# A helical minibinder on an SRPBCC family protein

The binder covered a surface of two textures on its target, an SRPBCC family protein from Pediococcus argentinicus. One part was a largely hydrophobic helical face, and the other was a neighboring strand where lysines and polar groups mixed with nonpolar side chains. All structures and binding outcomes here were model predictions, and none came from an experiment.

Target sequence: MQKTLHFSKIINAPIDELFNRVADMKNYHEWLPNSNAFGGTKDIEPYPVQLGTKYLDYGPSGQRPGEVNFFVPNKKIGFNHSMDISQMGLNIKTDIQIDYTFEETNKGVKVSRTLIMTINSPISSYWGLPFVMGAFVKENFRLMGALKKFSEQ

Starting binder, 91 residues: QFFLDVAQLMASAKTEAGLRKAIREAEAKMEQLRQKLRRVRAARARAEDAEDEDADDELSELEDEEEMLRMQLSVYEDMREEFKRMLRRLQ

This is the structural model for those sequences.
């Protein structure tokens, strides 16, 4: 089963600044407050970030290896990783693709974030899915709101 | 309230009668969300046409609300289809 979340905001800032801020996961702490779900990114190689850069996201529940699988300067960057959710008898295996696109408009830069989640679990394990989807929406609001606020000063 | 409504539907979806009721309730929630989406999209269109600086803040809030409503609608759509599959297996 595949679920897609698509979000966009118009941000009044230079497109190269926005792209570089999203791409530079080493320095997310400069603009993105910590959350209960995400503590940081380490083992980023090669750096600076480019197509094929691998990294390790870490947080309270463990570590998640990832890779930059799309990289078109000032246009698109894509991140891919797997996430296993094992709580209270649930065993949900997911593949997460996060794509950012950047487009100049008359009102600023349209930054779009698309999260594509592929769920490889039986249907009977989906009872937690609404809560997972809600958490991803909240995390997106936090990230996109912080990006806009920091980039527009 | 969204999460409580979802939990309540899942709890009721265990018998043939419960599944039929859960499908009807999910469909009612979907229609309510579609109506809210229409209103939010109309308000968003007015804010885009206003061309003043106060409208930009309102537009940002309306965009966030639209995304939340789209997510909620998607969840109820999926639950409805799952309840229909479960109902077919009981028959």
């Amino acid at each position: 089963m595949q679920k897609t979340l698509h979000f966009s905001k118009i941000i009044n800032a230079p497109i190269d600044e926005l792209f570089n801020r999203v791409a530079d996961m080493k320095n997310y702490h400069e603009w993105l407050p910590n959350s209960n779900a995400f503590g940081g990114t380490k083992d980023i190689e090669p750096y600076p970030v480019q197509l094929g850069t691998k990294y390790l996201d870490y947080g309270p529940s463990g570590q998640r290896p990832g890779e930059v699988n799309f990289f078109v300067p000032n246009k698109k960057i894509g991140f891919n990783h797997s996430m296993d959710i094992s709580q209270m008898g649930l065993n949900i295996k997911t593949d997460i693709q996060i794509d950012y696109t950047f487009e100049e408009t008359n009102k600023g830069v349209k930054v779009s974030r698309t999260l594509i989640m592929t769920i490889n679990s039986p249907i009977s394990s989906y009872w937690g899915l609404p809560f997972v989807m809600g958490a991803f929406v909240k995390e997106n609001f936090r990230l996109m709101g912080a990006l806009k606020k920091f980039s527009e000063q | 309230q969204f999460f409580l409504d979802v939990a309540q539907l899942m709890a009721s979806a265990k018998t043939e009668a419960g599944l039929r009721k859960a499908i009807r309730e999910a469909e009612a929630k979907m229609e309510q969300l579609r109506q809210k989406l229409r209103r939010v999209r109309a308000a968003r269109a007015r804010a885009e046409d206003a061309e003043d600086e106060d409208a930009d803040d309102e537009l940002s809030e309306l965009e966030d609300e639209e995304e939340m409503l789209r997510m909620q609608l998607s969840v109820y759509e999926d639950m409805r289809e799952e309840f229909k599959r479960m109902l077919r297996r009981l028959q």

At the start, binder helix 1 rested on the target's helical face, while helix 3 spanned that face and the strand. Each mutant was made from the best design so far, the incumbent, and compared with it. Substitutions always refer to the binder.

## The target's K107 loop and P130 patch

E48L, in helix 2, was predicted to be tolerated, with no real change in rank. Glutamate and leucine both hydrogen-bonded to target K107 through their backbone, which probably made the side chain unimportant. The starting design remained the incumbent.

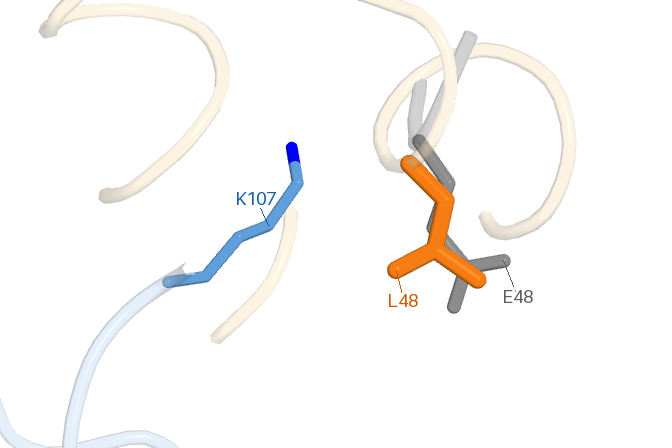
E48L beside target K107, with the old side chain in gray, the new one in orange and target residues in blue. In every panel, a dashed line is a polar contact in that particular model; the text counts only contacts that most of the models share.

V75S, in helix 3, ranked far higher and became the incumbent. Serine lay against target P130, as valine had, but contacts changed around it. Binder F2 reached target P130, binder V6 reached target F131, and binder D56 met target K107, while the bond from binder E48 and the contact of binder M71 with target L5 were lost. A smaller, unbranched side chain may have let the helices settle more closely around the proline.

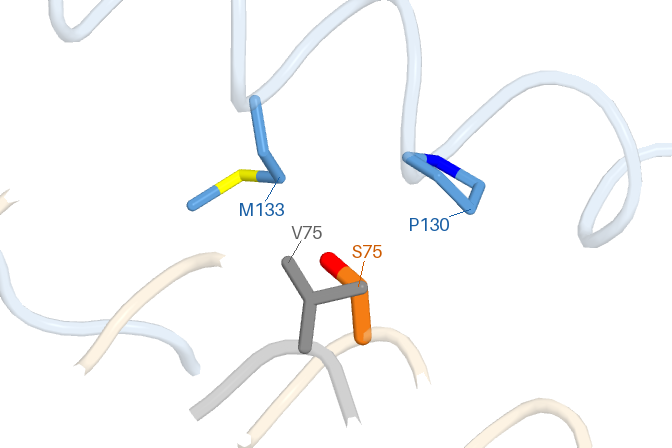
V75S with target P130 and M133.

F2L+E63Q+M86E ranked far lower and was discarded. Position 2, in helix 1, moved from target P130 to F131. In helix 3, glutamine 63 lost the glutamate's hydrogen bond to target S8, and glutamate 86 only grazed target I123. The binder shifted, with its F3 leaving target F131 and G134 for M88. No single substitution could be blamed from this mutant.

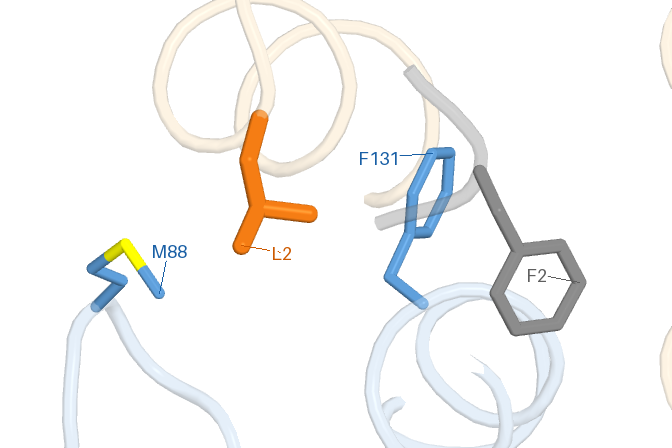
F2L with target M88 and F131.

## The target's helical face

D64M+M71L, both in helix 3, was predicted to be severely damaging. In the incumbent, binder D64 formed a salt bridge with target K9 and lay against F141, while binder M71 covered target M133, G134 and V137. The model could not place the mutant reliably. Losing the charge pair or exchanging a flexible methionine for a branched leucine could each have contributed.

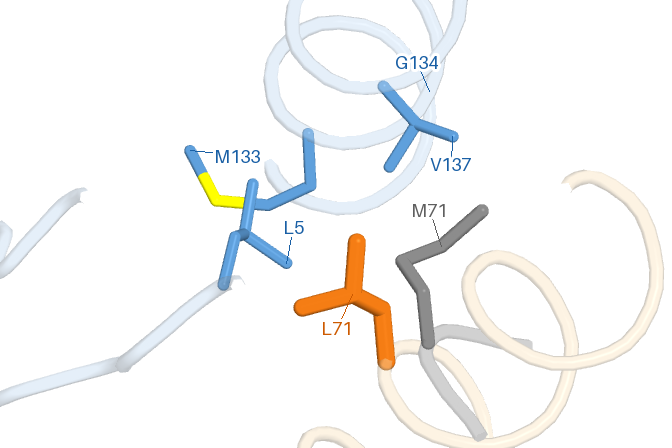
M71L with target L5, M133, G134 and V137.

F83L, late in helix 3, also ranked far below the incumbent. The phenylalanine had no persistent target contact, whereas leucine touched target W127 in a shifted pose that took binder F2 and F3 from their usual partners. Perhaps the aromatic ring had supported the binder's own helix packing. An added contact was therefore no guarantee of a better design.

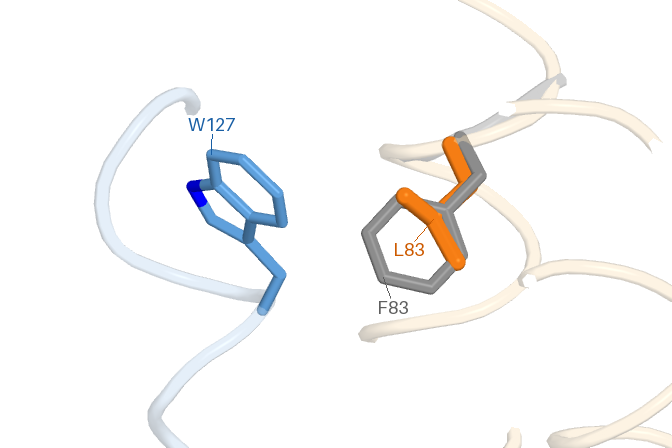
F83L with target W127.

With V6P+M79P, the rank fell sharply. Binder V6 in helix 1 had touched target P130 and F131, and binder M79 in helix 3 had touched P130 too. No dependable pose emerged. Proline lacks the backbone NH needed for helical hydrogen bonding, so these substitutions plausibly distorted the helices flanking the patch.

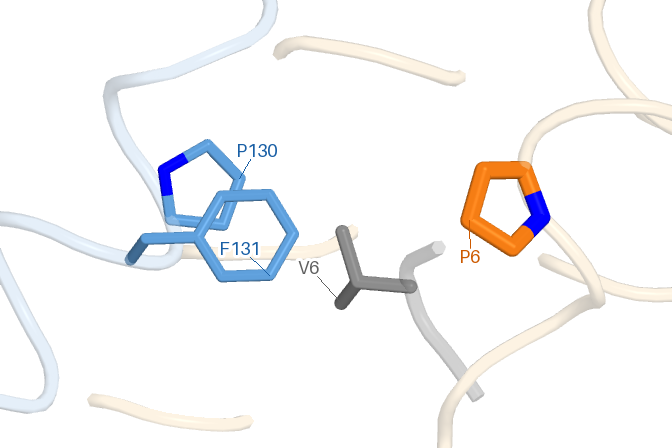
V6P with target P130 and F131.

F3V+V6M+D64I was predicted to be highly damaging, and the binder's placement became uncertain. It removed the ring that lay on target F131 and G134, lengthened the side chain beside target P130, and eliminated the charge paired with target K9. These effects could not be separated.

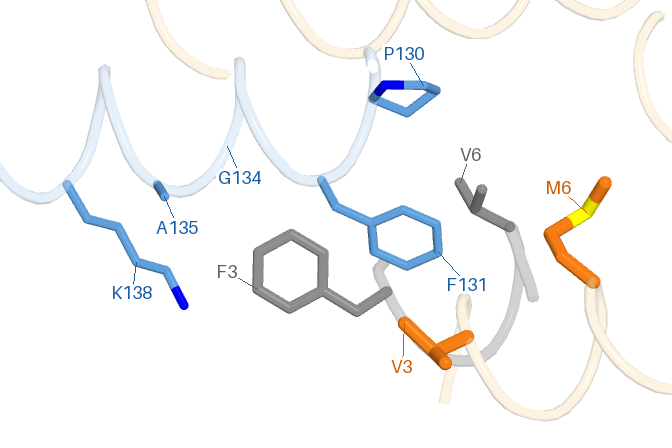
F3V+V6M with target P130, F131, G134, A135 and K138.

V6A alone ranked far lower, again without a reliable pose. Alanine suits a helix well, so the likelier cause was the loss of valine's two methyl groups against target P130 and F131. This spot appeared to need more nonpolar bulk than alanine supplied.

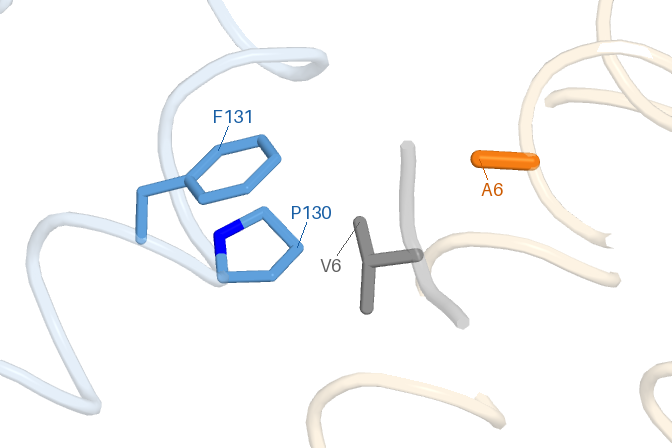
V6A with target P130 and F131.

D64T was predicted to be strongly damaging as well. Threonine still touched target F141 and added K138, but the salt bridge to target K9 disappeared. The binder shifted, and its E67 lost a hydrogen bond to the backbone of target H6. This single substitution suggested that the aspartate's charge helped hold helix 3 in register along the strand. The V75S design remained the incumbent.

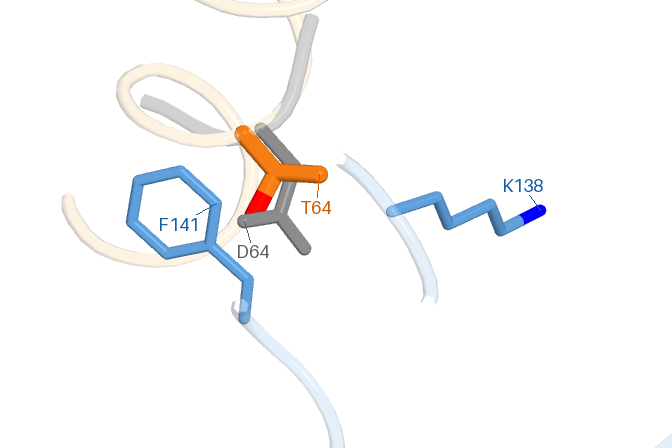
D64T with target K138 and F141.

## The target's first strand

S60N+E82L, both in helix 3, ranked higher and was carried forward. Serine 60 had hydrogen-bonded to target K9, whereas asparagine lay against that lysine and bonded to the backbone of target I10. Glutamate 82 had only brushed target I123, whereas leucine nestled against both I123 and W127. An amide suits exposed strand backbone and a leucine suits a hydrophobic patch, so either or both could have earned the gain.

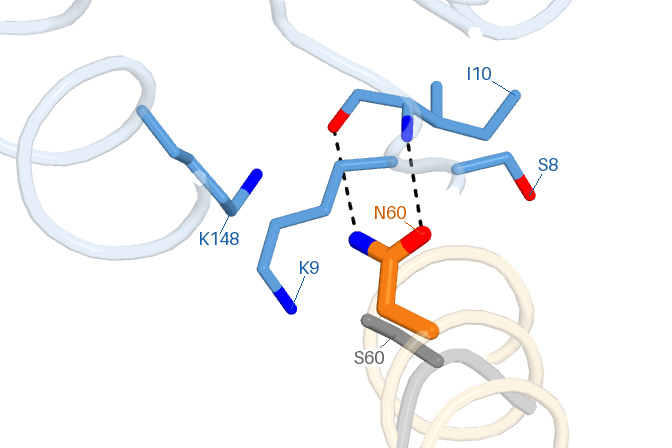
S60N with target S8, K9, I10 and K148.

S74D, in helix 3, was predicted to be advantageous and joined the incumbent. Serine's hydrogen bond to target K3 became a salt bridge, with added packing against the lysine. Binder D78 had paired with the same lysine from the start, and a second carboxylate one turn away probably secured this end of the strand.

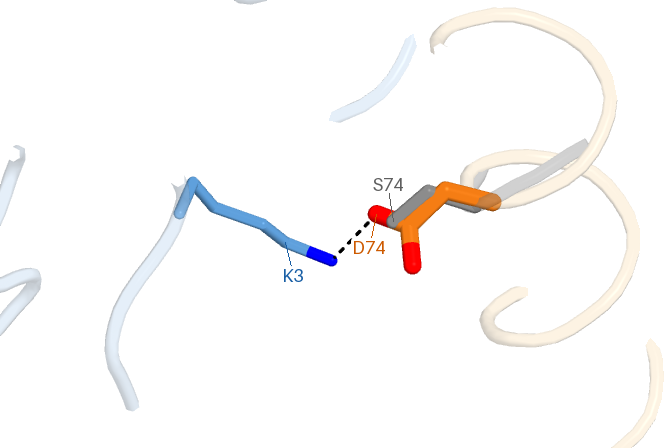
S74D with target K3.

D57Y+N60Y, in helix 3, ranked lower and was dropped. Aspartate 57 had made only glancing contact with target K148, and its replacement found no lasting partner. Tyrosine 60 stayed against target K9 but lost the bond to the backbone of target I10. That loss, or the removal of a negative charge near a lysine, might have explained the decline.

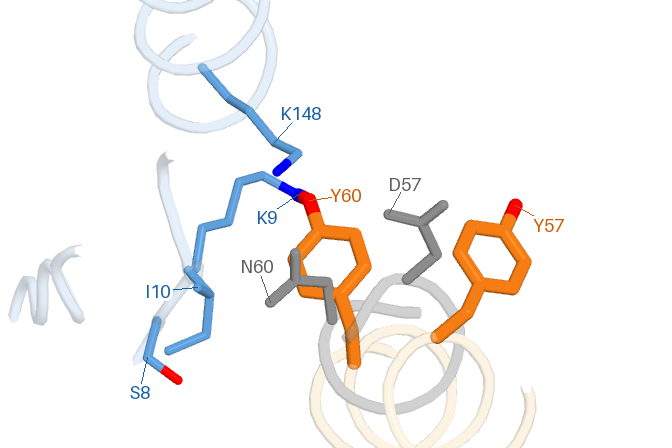
D57Y+N60Y with target S8, K9, I10 and K148.

## The target's W127 and the interface margins

M10P+D64G ranked much lower, and the binder adopted a different pose. Binder M10 in helix 1 had rested on target W127, which proline scarcely reached. Glycine 64 gave up the salt bridge to target K9 and most of the contact with F141. Both new residues tend to destabilize helices, although the earlier D64T result suggested that losing the aspartate could have sufficed.

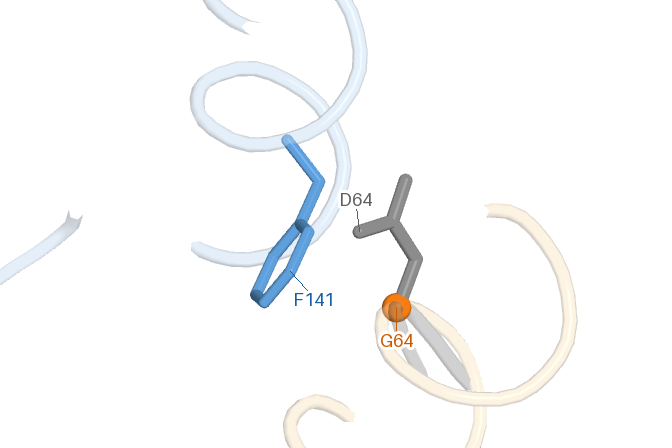
D64G with target F141.

M10I was predicted to be tolerated, ranking about level with the incumbent. Isoleucine preserved the contact with target W127 and added one with F131. The site seemed to accept either hydrophobic shape, and methionine was retained.

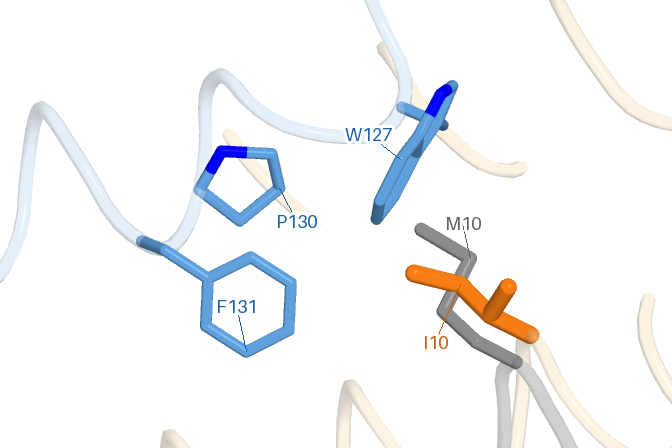
M10I with target W127, P130 and F131.

A50G+D56I+M86E ranked higher and became the incumbent. In the loop before helix 3, glycine 50 lost alanine's backbone hydrogen bond to target K107. Isoleucine 56 kept the aspartate's contact with that lysine and also reached target I10, while position 86 had no consistent partner before or after. Elsewhere, binder E51 gained a hydrogen bond to target N106 and binder M10 reached target P130, but binder R70 lost its bond to the backbone of target T4 and binder L82 left target W127. Nonpolar packing at position 56 was a plausible benefit, though no mutant isolated it.

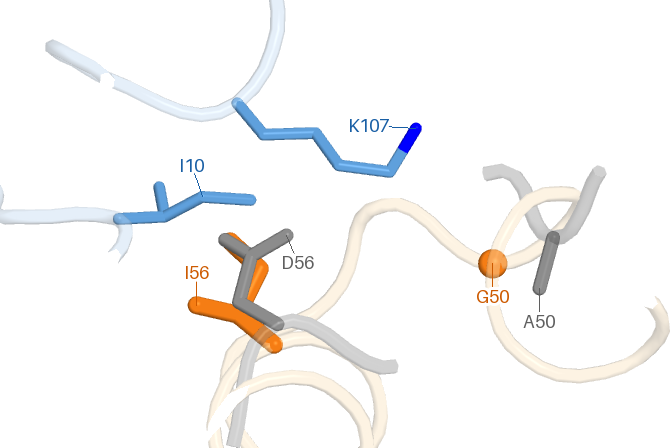
A50G+D56I with target I10 and K107.

R70K, in helix 3, left the rank essentially unchanged and was not kept. Neither side chain held a stable target contact, and the positive charge was conserved. Binder L82 and F83 picked up contacts with target W127 without an evident benefit.

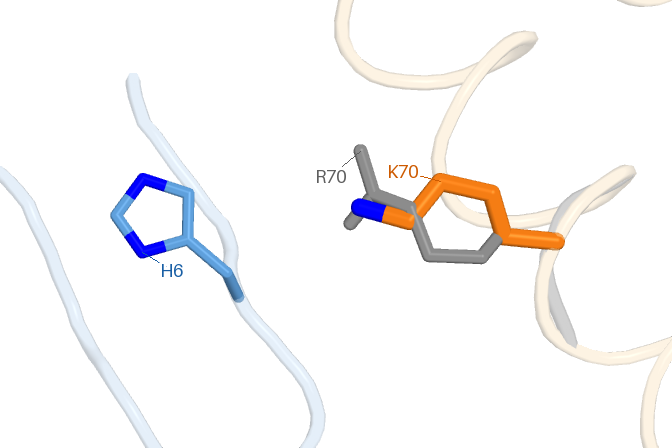
R70K near target H6.

F2L alone was predicted to be severely damaging and was rejected. The phenylalanine had lain on target P130, but leucine made no sustained target contact. Binder M10 also lost P130, and binder F3 lost target K138. Aromatic rings pack well against proline, so this one probably helped seat helix 1. F2L could thus have accounted for the earlier decline of F2L+E63Q+M86E.

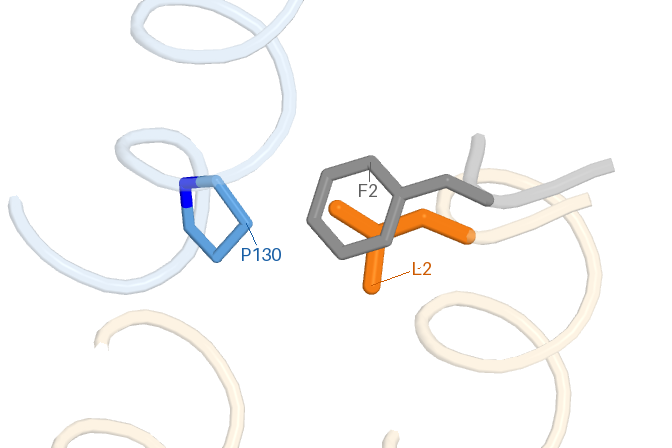
F2L with target P130.

## The assembled interface

The best design overall carried A50G+D56I+S60N+S74D+V75S+E82L+M86E. It ranked far higher than the start, and its interface was predicted with confidence.

Final binder: QFFLDVAQLMASAKTEAGLRKAIREAEAKMEQLRQKLRRVRAARARAEDGEDEDAIDELNELEDEEEMLRMQLDSYEDMRELFKRELRRLQ

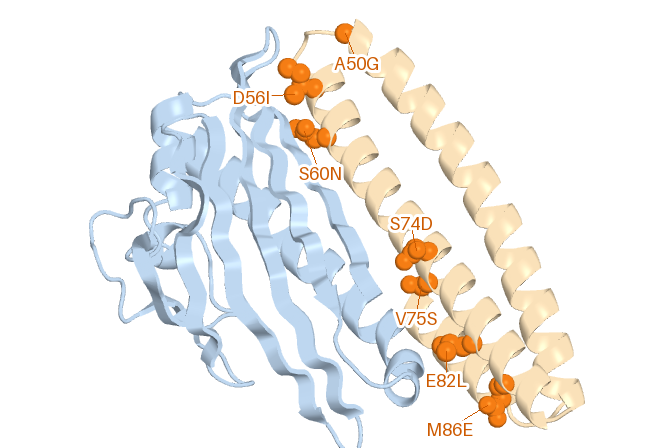
The final complex, with the target in pale blue, the binder in pale orange and side chains that differ from the start as orange spheres.

## What this target wanted from a binder

On the helical face, the predictions favored close nonpolar packing around target P130 and F131, with phenylalanine at binder position 2, valine at 6 and the smaller serine in place of valine at 75. Binder position 10 accepted methionine or isoleucine against target W127. Binder F3 and M71 also covered this face, but were changed only alongside other substitutions.

Along the strand, the predictions favored aspartate at binder positions 64 and 74, paired with target K9 and K3 respectively. Asparagine 60 against the strand backbone, isoleucine 56 beside target I10 and leucine 82 beside target I123 had weaker support, since each arrived in a combined mutant.

The predictions argued against removing the charge at binder position 64, shrinking binder V6, replacing binder F2 or F83 with leucine, and putting proline into the contacting helices. New contacts did not compensate when the binder slid away from its established partners on the proline patch and the strand.